# Redesigning a minibinder for a DUF4304 protein

A phenylalanine sits on a loop among polar and charged neighbours in the binding site of this target, a DUF4304 domain-containing protein from a Planctomycetota bacterium. Facing it is a helical minibinder of 91 residues. Every structure and binding outcome described here comes from computation, and none from experiment.

Target sequence: MARDQRLDATFDGLLRVAGFLGRPPTWHRSVPVGLHVVNLRKSQFGNQYYVNFGIYVAELGDLAAPKAHQCHFNSRADVHDPADERLWKHVLDLDRPMEPEARAQSLDALLQRSLIQPLDRLRSLDDLRRAHVEGWLPGGLMTKSLRNYLDAGQVP

Starting binder sequence: MDKKELYKKFLELAKKDYQEFMKEMKKLMKKGIDLEEFVKKVMKFVEEKMPDATEEEFLDLVEFVLHQLYGDLSKEDVKELVEEVRKDQKK

Predicted complex (target, then binder):
Amino acid sequence: MARDQRLDATFDGLLRVAGFLGRPPTWHRSVPVGLHVVNLRKSQFGNQYYVNFGIYVAELGDLAAPKAHQCHFNSRADVHDPADERLWKHVLDLDRPMEPEARAQSLDALLQRSLIQPLDRLRSLDDLRRAHVEGWLPGGLMTKSLRNYLDAGQVP
Amino acid sequence: MDKKELYKKFLELAKKDYQEFMKEMKKLMKKGIDLEEFVKKVMKFVEEKMPDATEEEFLDLVEFVLHQLYGDLSKEDVKELVEEVRKDQKK
């Protein structure tokens, strides 16, 4: 039920270093395409947490502070590597005992590898179009409006 | 019906189909899929396994499945997604 304040503070610190603003459970970073969004969501059913991220395309919408699911592209931070998926679940399950420093180190490494680095490659509309055309856009959920926009914007 | 009992009944009715469905949905997420089509597939699976569910039970089941795949959405977020898909189906 209640959020873990230490975990929230750890994420807040790590995301601020990467240029995100806000407070748990949602942070935003302004980029040329619009907004990068990170959500640290707590399960309704226990002390498991999940990390979602999104890219909100300003040309397609007007929300000032979208949640990740309201973004035109959204995904989980753990979709790219099965080993990272297991590590994310382990580190973000606060019913599993873990030294606070070890948890923070693991989160830092996971955030950089599975969230920050991928998002840093997707800052502009040109980045999104290139990733889409070249087939390296991370796996995730895309609205039809964004897919149509990216398909229509291709230059031969 | 209590949510725990609802989920248990759903999983019993779906059995190994649930595991195969979840595996397929995870593949679709990794490949990339339109959000509306993703939600439509979840709705169809829930409807096929529990066609007599009330609207409240249906939304609880859709929320349950989406939680396992994506992460927590609010009940209102789930309602909005379902209504968007339903609107498209009527066209």

Each trial mutates the incumbent, the best design so far, and is compared with it.

## Trial 1: Q to F at position 68

Problem: What does Q to F at position 68, in the binder's fourth helix, do?

Solution: The mutation is predicted to be helpful. Binder Q68 only grazes target R76, whereas F68 rests against target F45 and hydrogen-bonds to R76 through its backbone. Nearby, binder H67 and D72 gain hydrogen bonds to target S43 and Q44, respectively. Pairing the aromatic rings probably buries nonpolar surface, outweighing a new approach between the positive charges of binder K26 and target R76. F68 is carried forward.

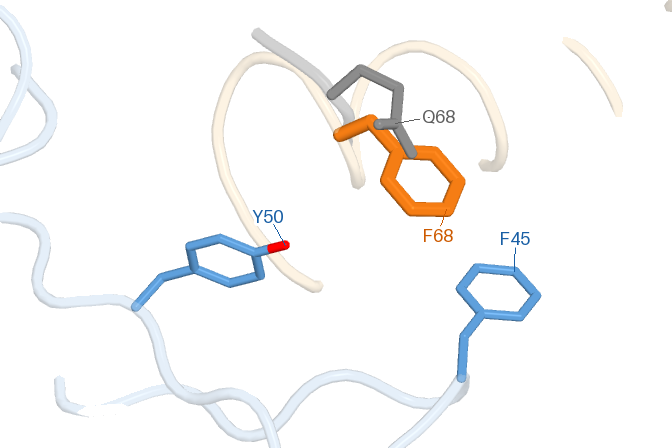
Q to F at position 68 with target F45 and Y50, showing the old side chain in gray, the new one in orange and target residues in blue. The close-ups each come from a single predicted structure, whose polar contacts are dashed; a bond that most other predictions lack is treated as absent in the text.

## Trial 2: E to K at position 36, L to F at 73, L to D at 81

Problem: How does the binder fare with E to K at position 36 in helix 3, L to F at loop position 73 and L to D at position 81 in helix 5?

Solution: It scores below the incumbent, which stays. Binder E36 lies against target K144 and hydrogen-bonds to its backbone, but K36 finds no lasting partner. Binder L73 packs against target H69, while F73 merely brushes target R41. Position 81 hardly reaches H69 either way. The lost contacts may contribute, but no single mutation can be blamed.

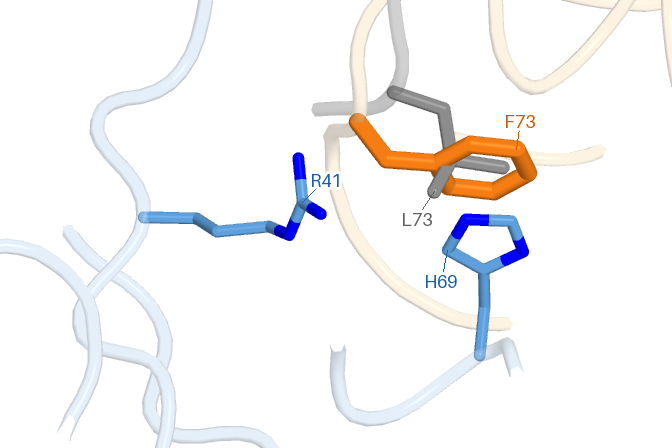
L to F at position 73, with target R41 and H69.

## Trial 3: E to A at position 36

Problem: What follows from E to A at position 36 alone?

Solution: The mutation is predicted to be harmless, with no gain, and is not kept. Alanine gives up the glutamate's packing and hydrogen bond with target K144, while binder D77 gains a salt bridge to target R41. Either the glutamate contributes little or the new bridge compensates.

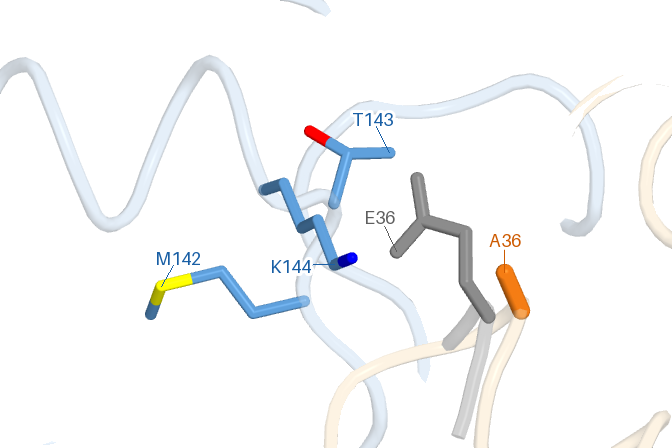
E to A at position 36, with target M142, T143 and K144.

## Trial 4: F to V at position 68

Problem: How does F to V at position 68 compare?

Solution: Predicted binding is weaker, so F68 stays. Valine loses the packing against target F45 and the backbone hydrogen bond to target R76, and binder D72 lets go of target Q44. Although hydrophobic, valine is probably too short to stand in for the ring.

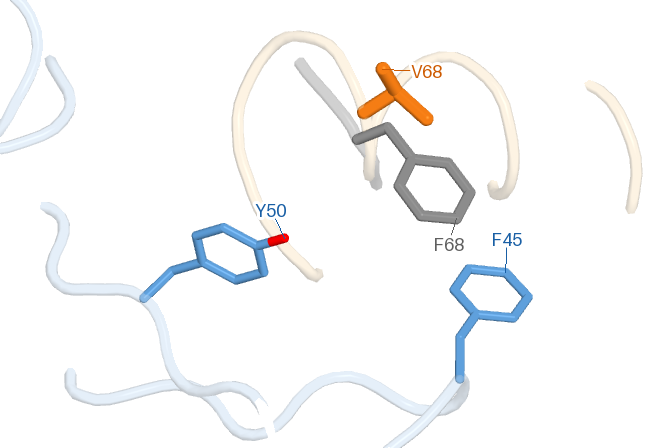
F to V at position 68, with target F45 and Y50.

## Trial 5: E to R at position 36

Problem: What happens when E to R at position 36 reverses the charge?

Solution: The design scores about level with the incumbent, which is retained. Binder R36 leaves target K144 and only skims target T143. The preceding loop changes partners: binder G32 replaces I33 in bonding to target G140, and bonds to target R147 as binder D34 loses its salt bridge there. Since alanine and arginine are both tolerated, position 36 appears permissive.

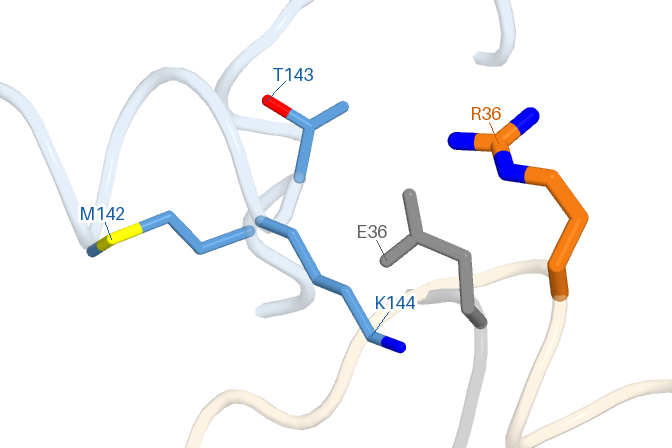
E to R at position 36, with target M142, T143 and K144.

## Trial 6: D to P at position 34

Problem: What is the effect of D to P at position 34, in the loop before helix 3?

Solution: This mutation is predicted to be harmful and is dropped. Binder D34 nestles against target K144 and R147, forming a salt bridge with the latter. Proline keeps only a faint contact with target M142, and binder E36 loses its hydrogen bond to K144. The cause could be the missing negative charge, proline's restriction of the backbone, or both.

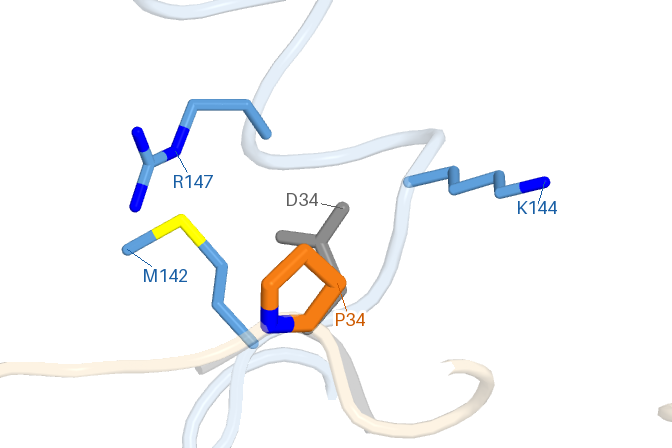
D to P at position 34, with target M142, K144 and R147.

## Trial 7: F to L at position 38

Problem: Where does F to L at position 38, in helix 3, leave the design?

Solution: It scores far below the incumbent, and F38 stays. The phenylalanine packs against target L141, but with leucine the complex has no reliably predicted arrangement, so new contacts cannot be read. The ring may support both the interface and the binder's own fold.

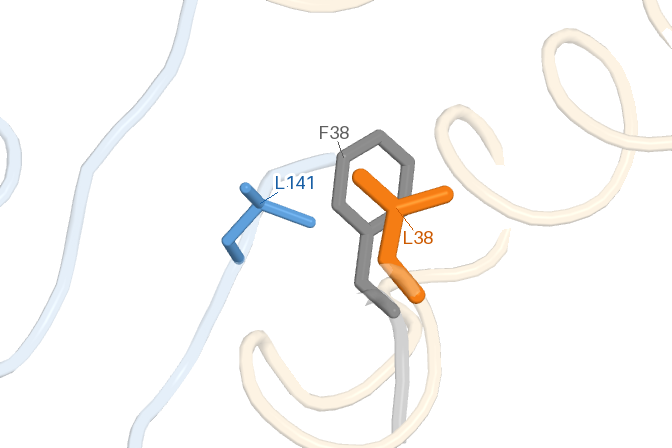
F to L at position 38, with target L141.

## Trial 8: K to R at position 30

Problem: Does K to R at position 30, in helix 2, make a difference?

Solution: Predicted binding is much stronger, and R30 joins the incumbent. Lysine simply leans on target V79. Arginine hydrogen-bonds to the V79 backbone, packs against target H80 and P82, and forms a salt bridge with target E85. The charge is unchanged, so the gain probably comes from the broad guanidinium group, which can engage several partners at once.

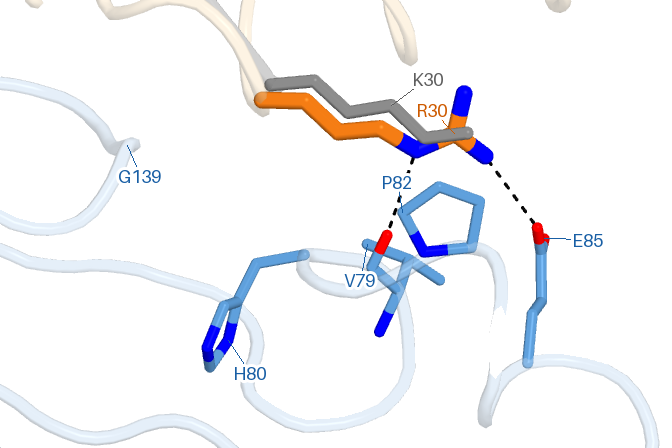
K to R at position 30, with target V79, H80, P82, E85 and G139.

## Trial 9: K to G at position 16, E to D at 37, D to S at 72

Problem: What comes of combining K to G at position 16 in helix 2, E to D at position 37 in helix 3 and D to S at loop position 72?

Solution: The combination scores above the incumbent, and all three mutations are kept. Binder D37 forms a salt bridge with target K144, where E37 had no stable contact. Binder D72 only grazed target R41, K42 and Y50, whereas S72 hydrogen-bonds through its backbone to R41 and also bonds to the K42 backbone. Position 16 has no lasting target contact in either form. The new polar contacts are plausible causes, but none is tested alone.

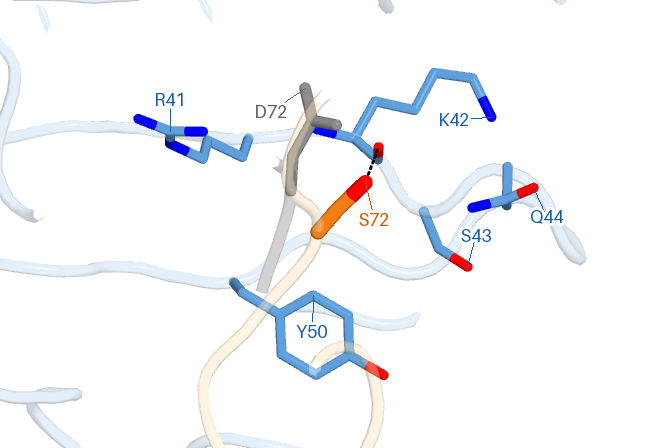
D to S at position 72, with target R41, K42, S43, Q44 and Y50.

## Trial 10: I to H at position 33, D to V at 34, D to E at 37

Problem: How do I to H at position 33, D to V at position 34 and D to E at position 37 act together?

Solution: Predicted binding is about unchanged, and the incumbent stands. In the loop, binder H33 preserves the backbone hydrogen bonds to target G140 and M142, which need no particular side-chain atoms. Binder V34 still touches target K144, but the salt bridges from positions 34 and 37 vanish, as does binder R30's hydrogen bond to target V79. The contacts do not explain why this costs so little. The result does suggest that proline's earlier penalty involved more than charge.

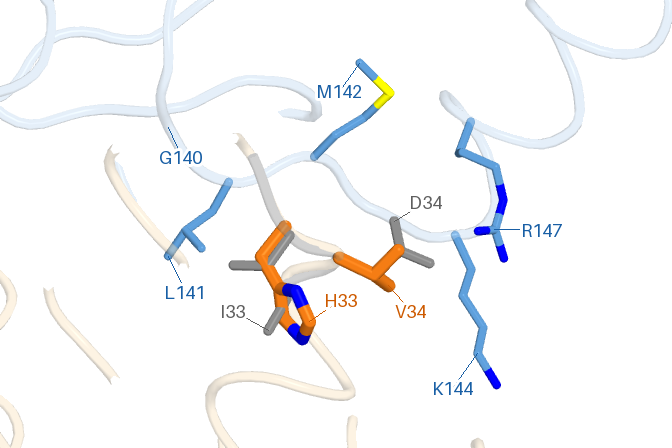
D to V at position 34 and I to H at position 33, with target G140, L141, M142, K144 and R147.

## Trial 11: F to D at position 68

Problem: What does an acidic side chain do, with F to D at position 68?

Solution: It is predicted to be very harmful, so F68 remains. Aspartate keeps the backbone hydrogen bond to target R76 but loses target F45, and binder S72 loses its bond to target R41. Glutamine, valine and aspartate all miss F45 and all trail phenylalanine, which points to ring packing as this position's main contribution.

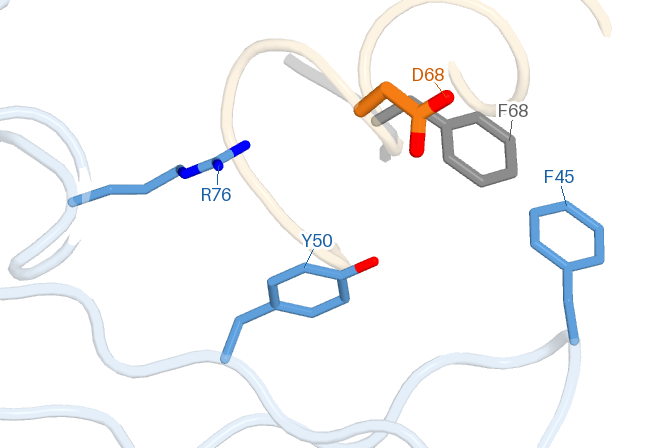
F to D at position 68, with target F45, Y50 and R76.

## Trial 12: R to Q at position 30

Problem: How does the design respond to R to Q at position 30?

Solution: Predicted binding is weaker, and the mutation is set aside. Glutamine only brushes target V79, P82 and G139, without arginine's hydrogen bond to V79 or salt bridge to target E85. Being shorter and neutral, it seems a poorer match for this patch.

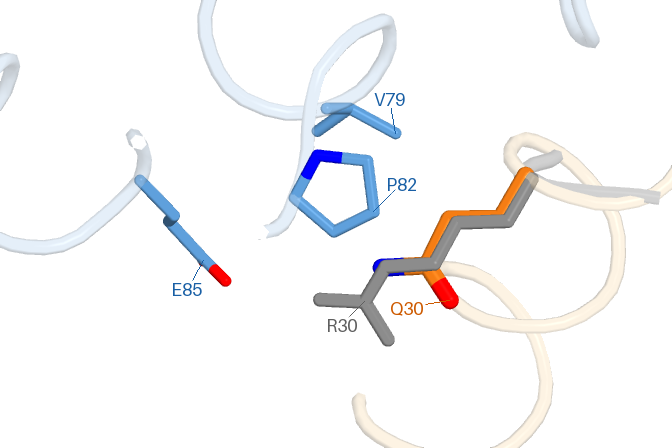
R to Q at position 30, with target V79, P82 and E85.

## Trial 13: R to K at position 30

Problem: What does R to K at position 30 do in the present incumbent?

Solution: Lysine scores below arginine, which stays. It packs against target V79 but loses the hydrogen bond there, along with the contacts to target P82 and E85. As in trial 8, positive charge alone appears insufficient.

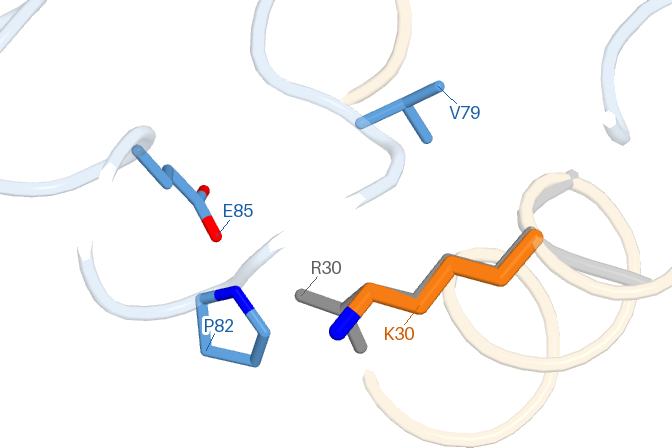
R to K at position 30, with target V79, P82 and E85.

## Trial 14: K to Q at position 26, R to T at 30, H to F at 67

Problem: What results from K to Q at position 26 and R to T at position 30 in helix 2, plus H to F at position 67 in helix 4?

Solution: Predicted binding is far weaker, and none of the three is kept. Binder Q26 removes a positive charge near target R76 and K89, but both helix 2 positions lose their salt bridges to target E85, and T30 scarcely reaches target V79. Binder F67 retains packing against target S43, F45 and Y50, yet lacks histidine's hydrogen bond to S43. Losing R30 probably contributes, given the single mutations there, but the others' share is unknown.

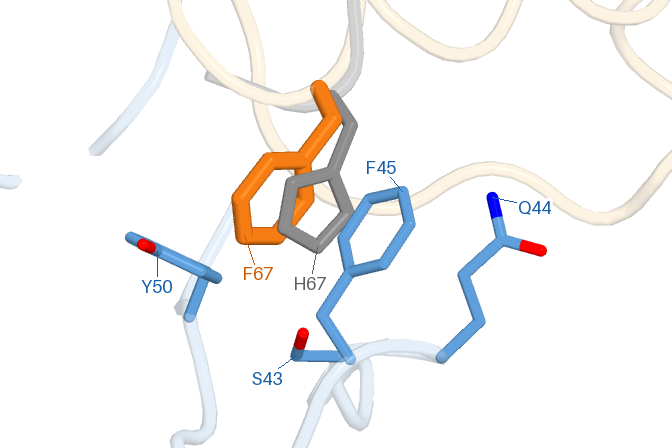
H to F at position 67, with target S43, Q44, F45 and Y50.

## Trial 15: E to Q at position 63

Problem: What happens when E to Q at position 63 turns an acid in helix 4 into an amide?

Solution: The mutation is predicted to be helpful and is carried forward. Binder E63 hydrogen-bonds to target Q44, which Q63 only grazes. Meanwhile, binder H67 gains packing against Q44, and binder M29 against target L141. The benefit may therefore be indirect, with the interface settling more snugly.

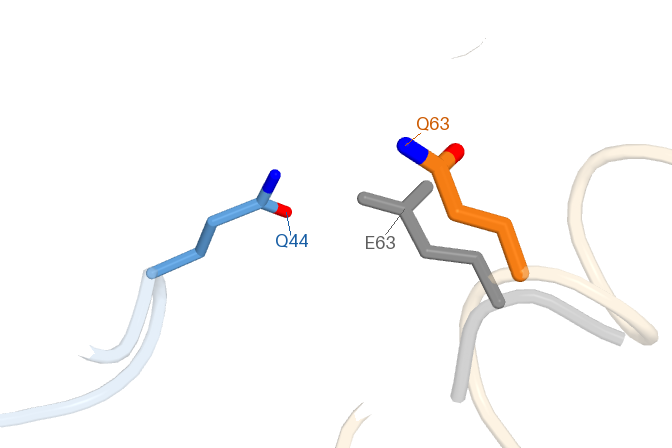
E to Q at position 63, with target Q44.

## The final design

The best design is the incumbent from trial 15, which scores far above the start. It carries K to G at position 16, K to R at 30, E to D at 37, E to Q at 63, Q to F at 68 and D to S at 72.

Final binder sequence: MDKKELYKKFLELAKGDYQEFMKEMKKLMRKGIDLEDFVKKVMKFVEEKMPDATEEEFLDLVQFVLHFLYGSLSKEDVKELVEEVRKDQKK

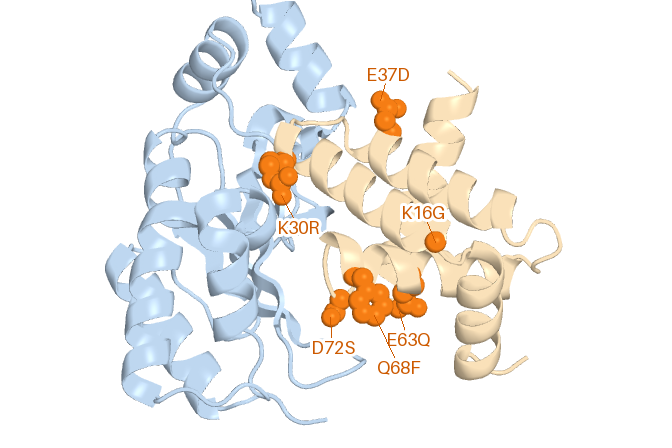
The whole final complex, with the target in pale blue, the binder in pale orange and side chains that differ from the start as orange spheres.

## What does this target want from a binder?

The predictions favor phenylalanine at binder position 68 against target F45, phenylalanine at 38 against target L141, and arginine at 30 reaching target V79, P82 and E85. They also prefer glutamine to glutamate at 63. Binder D37 and S72 add polar contacts, though they are favored only as a group with G16.

Around these positions, the backbone of binder residues 33 and 35 pairs with the target's G140 to M142 stretch, and binder Y70 lies among target N52, H69, N74 and L141. Positions 35 and 70 are never mutated, so their preferences are untested. Position 36 accepts alanine or arginine, and the salt bridges from 34 and 37 appear dispensable in at least one combination.

The predictions argue against small or polar side chains at 68, leucine at 38, proline at 34, and replacing arginine at 30, even with lysine.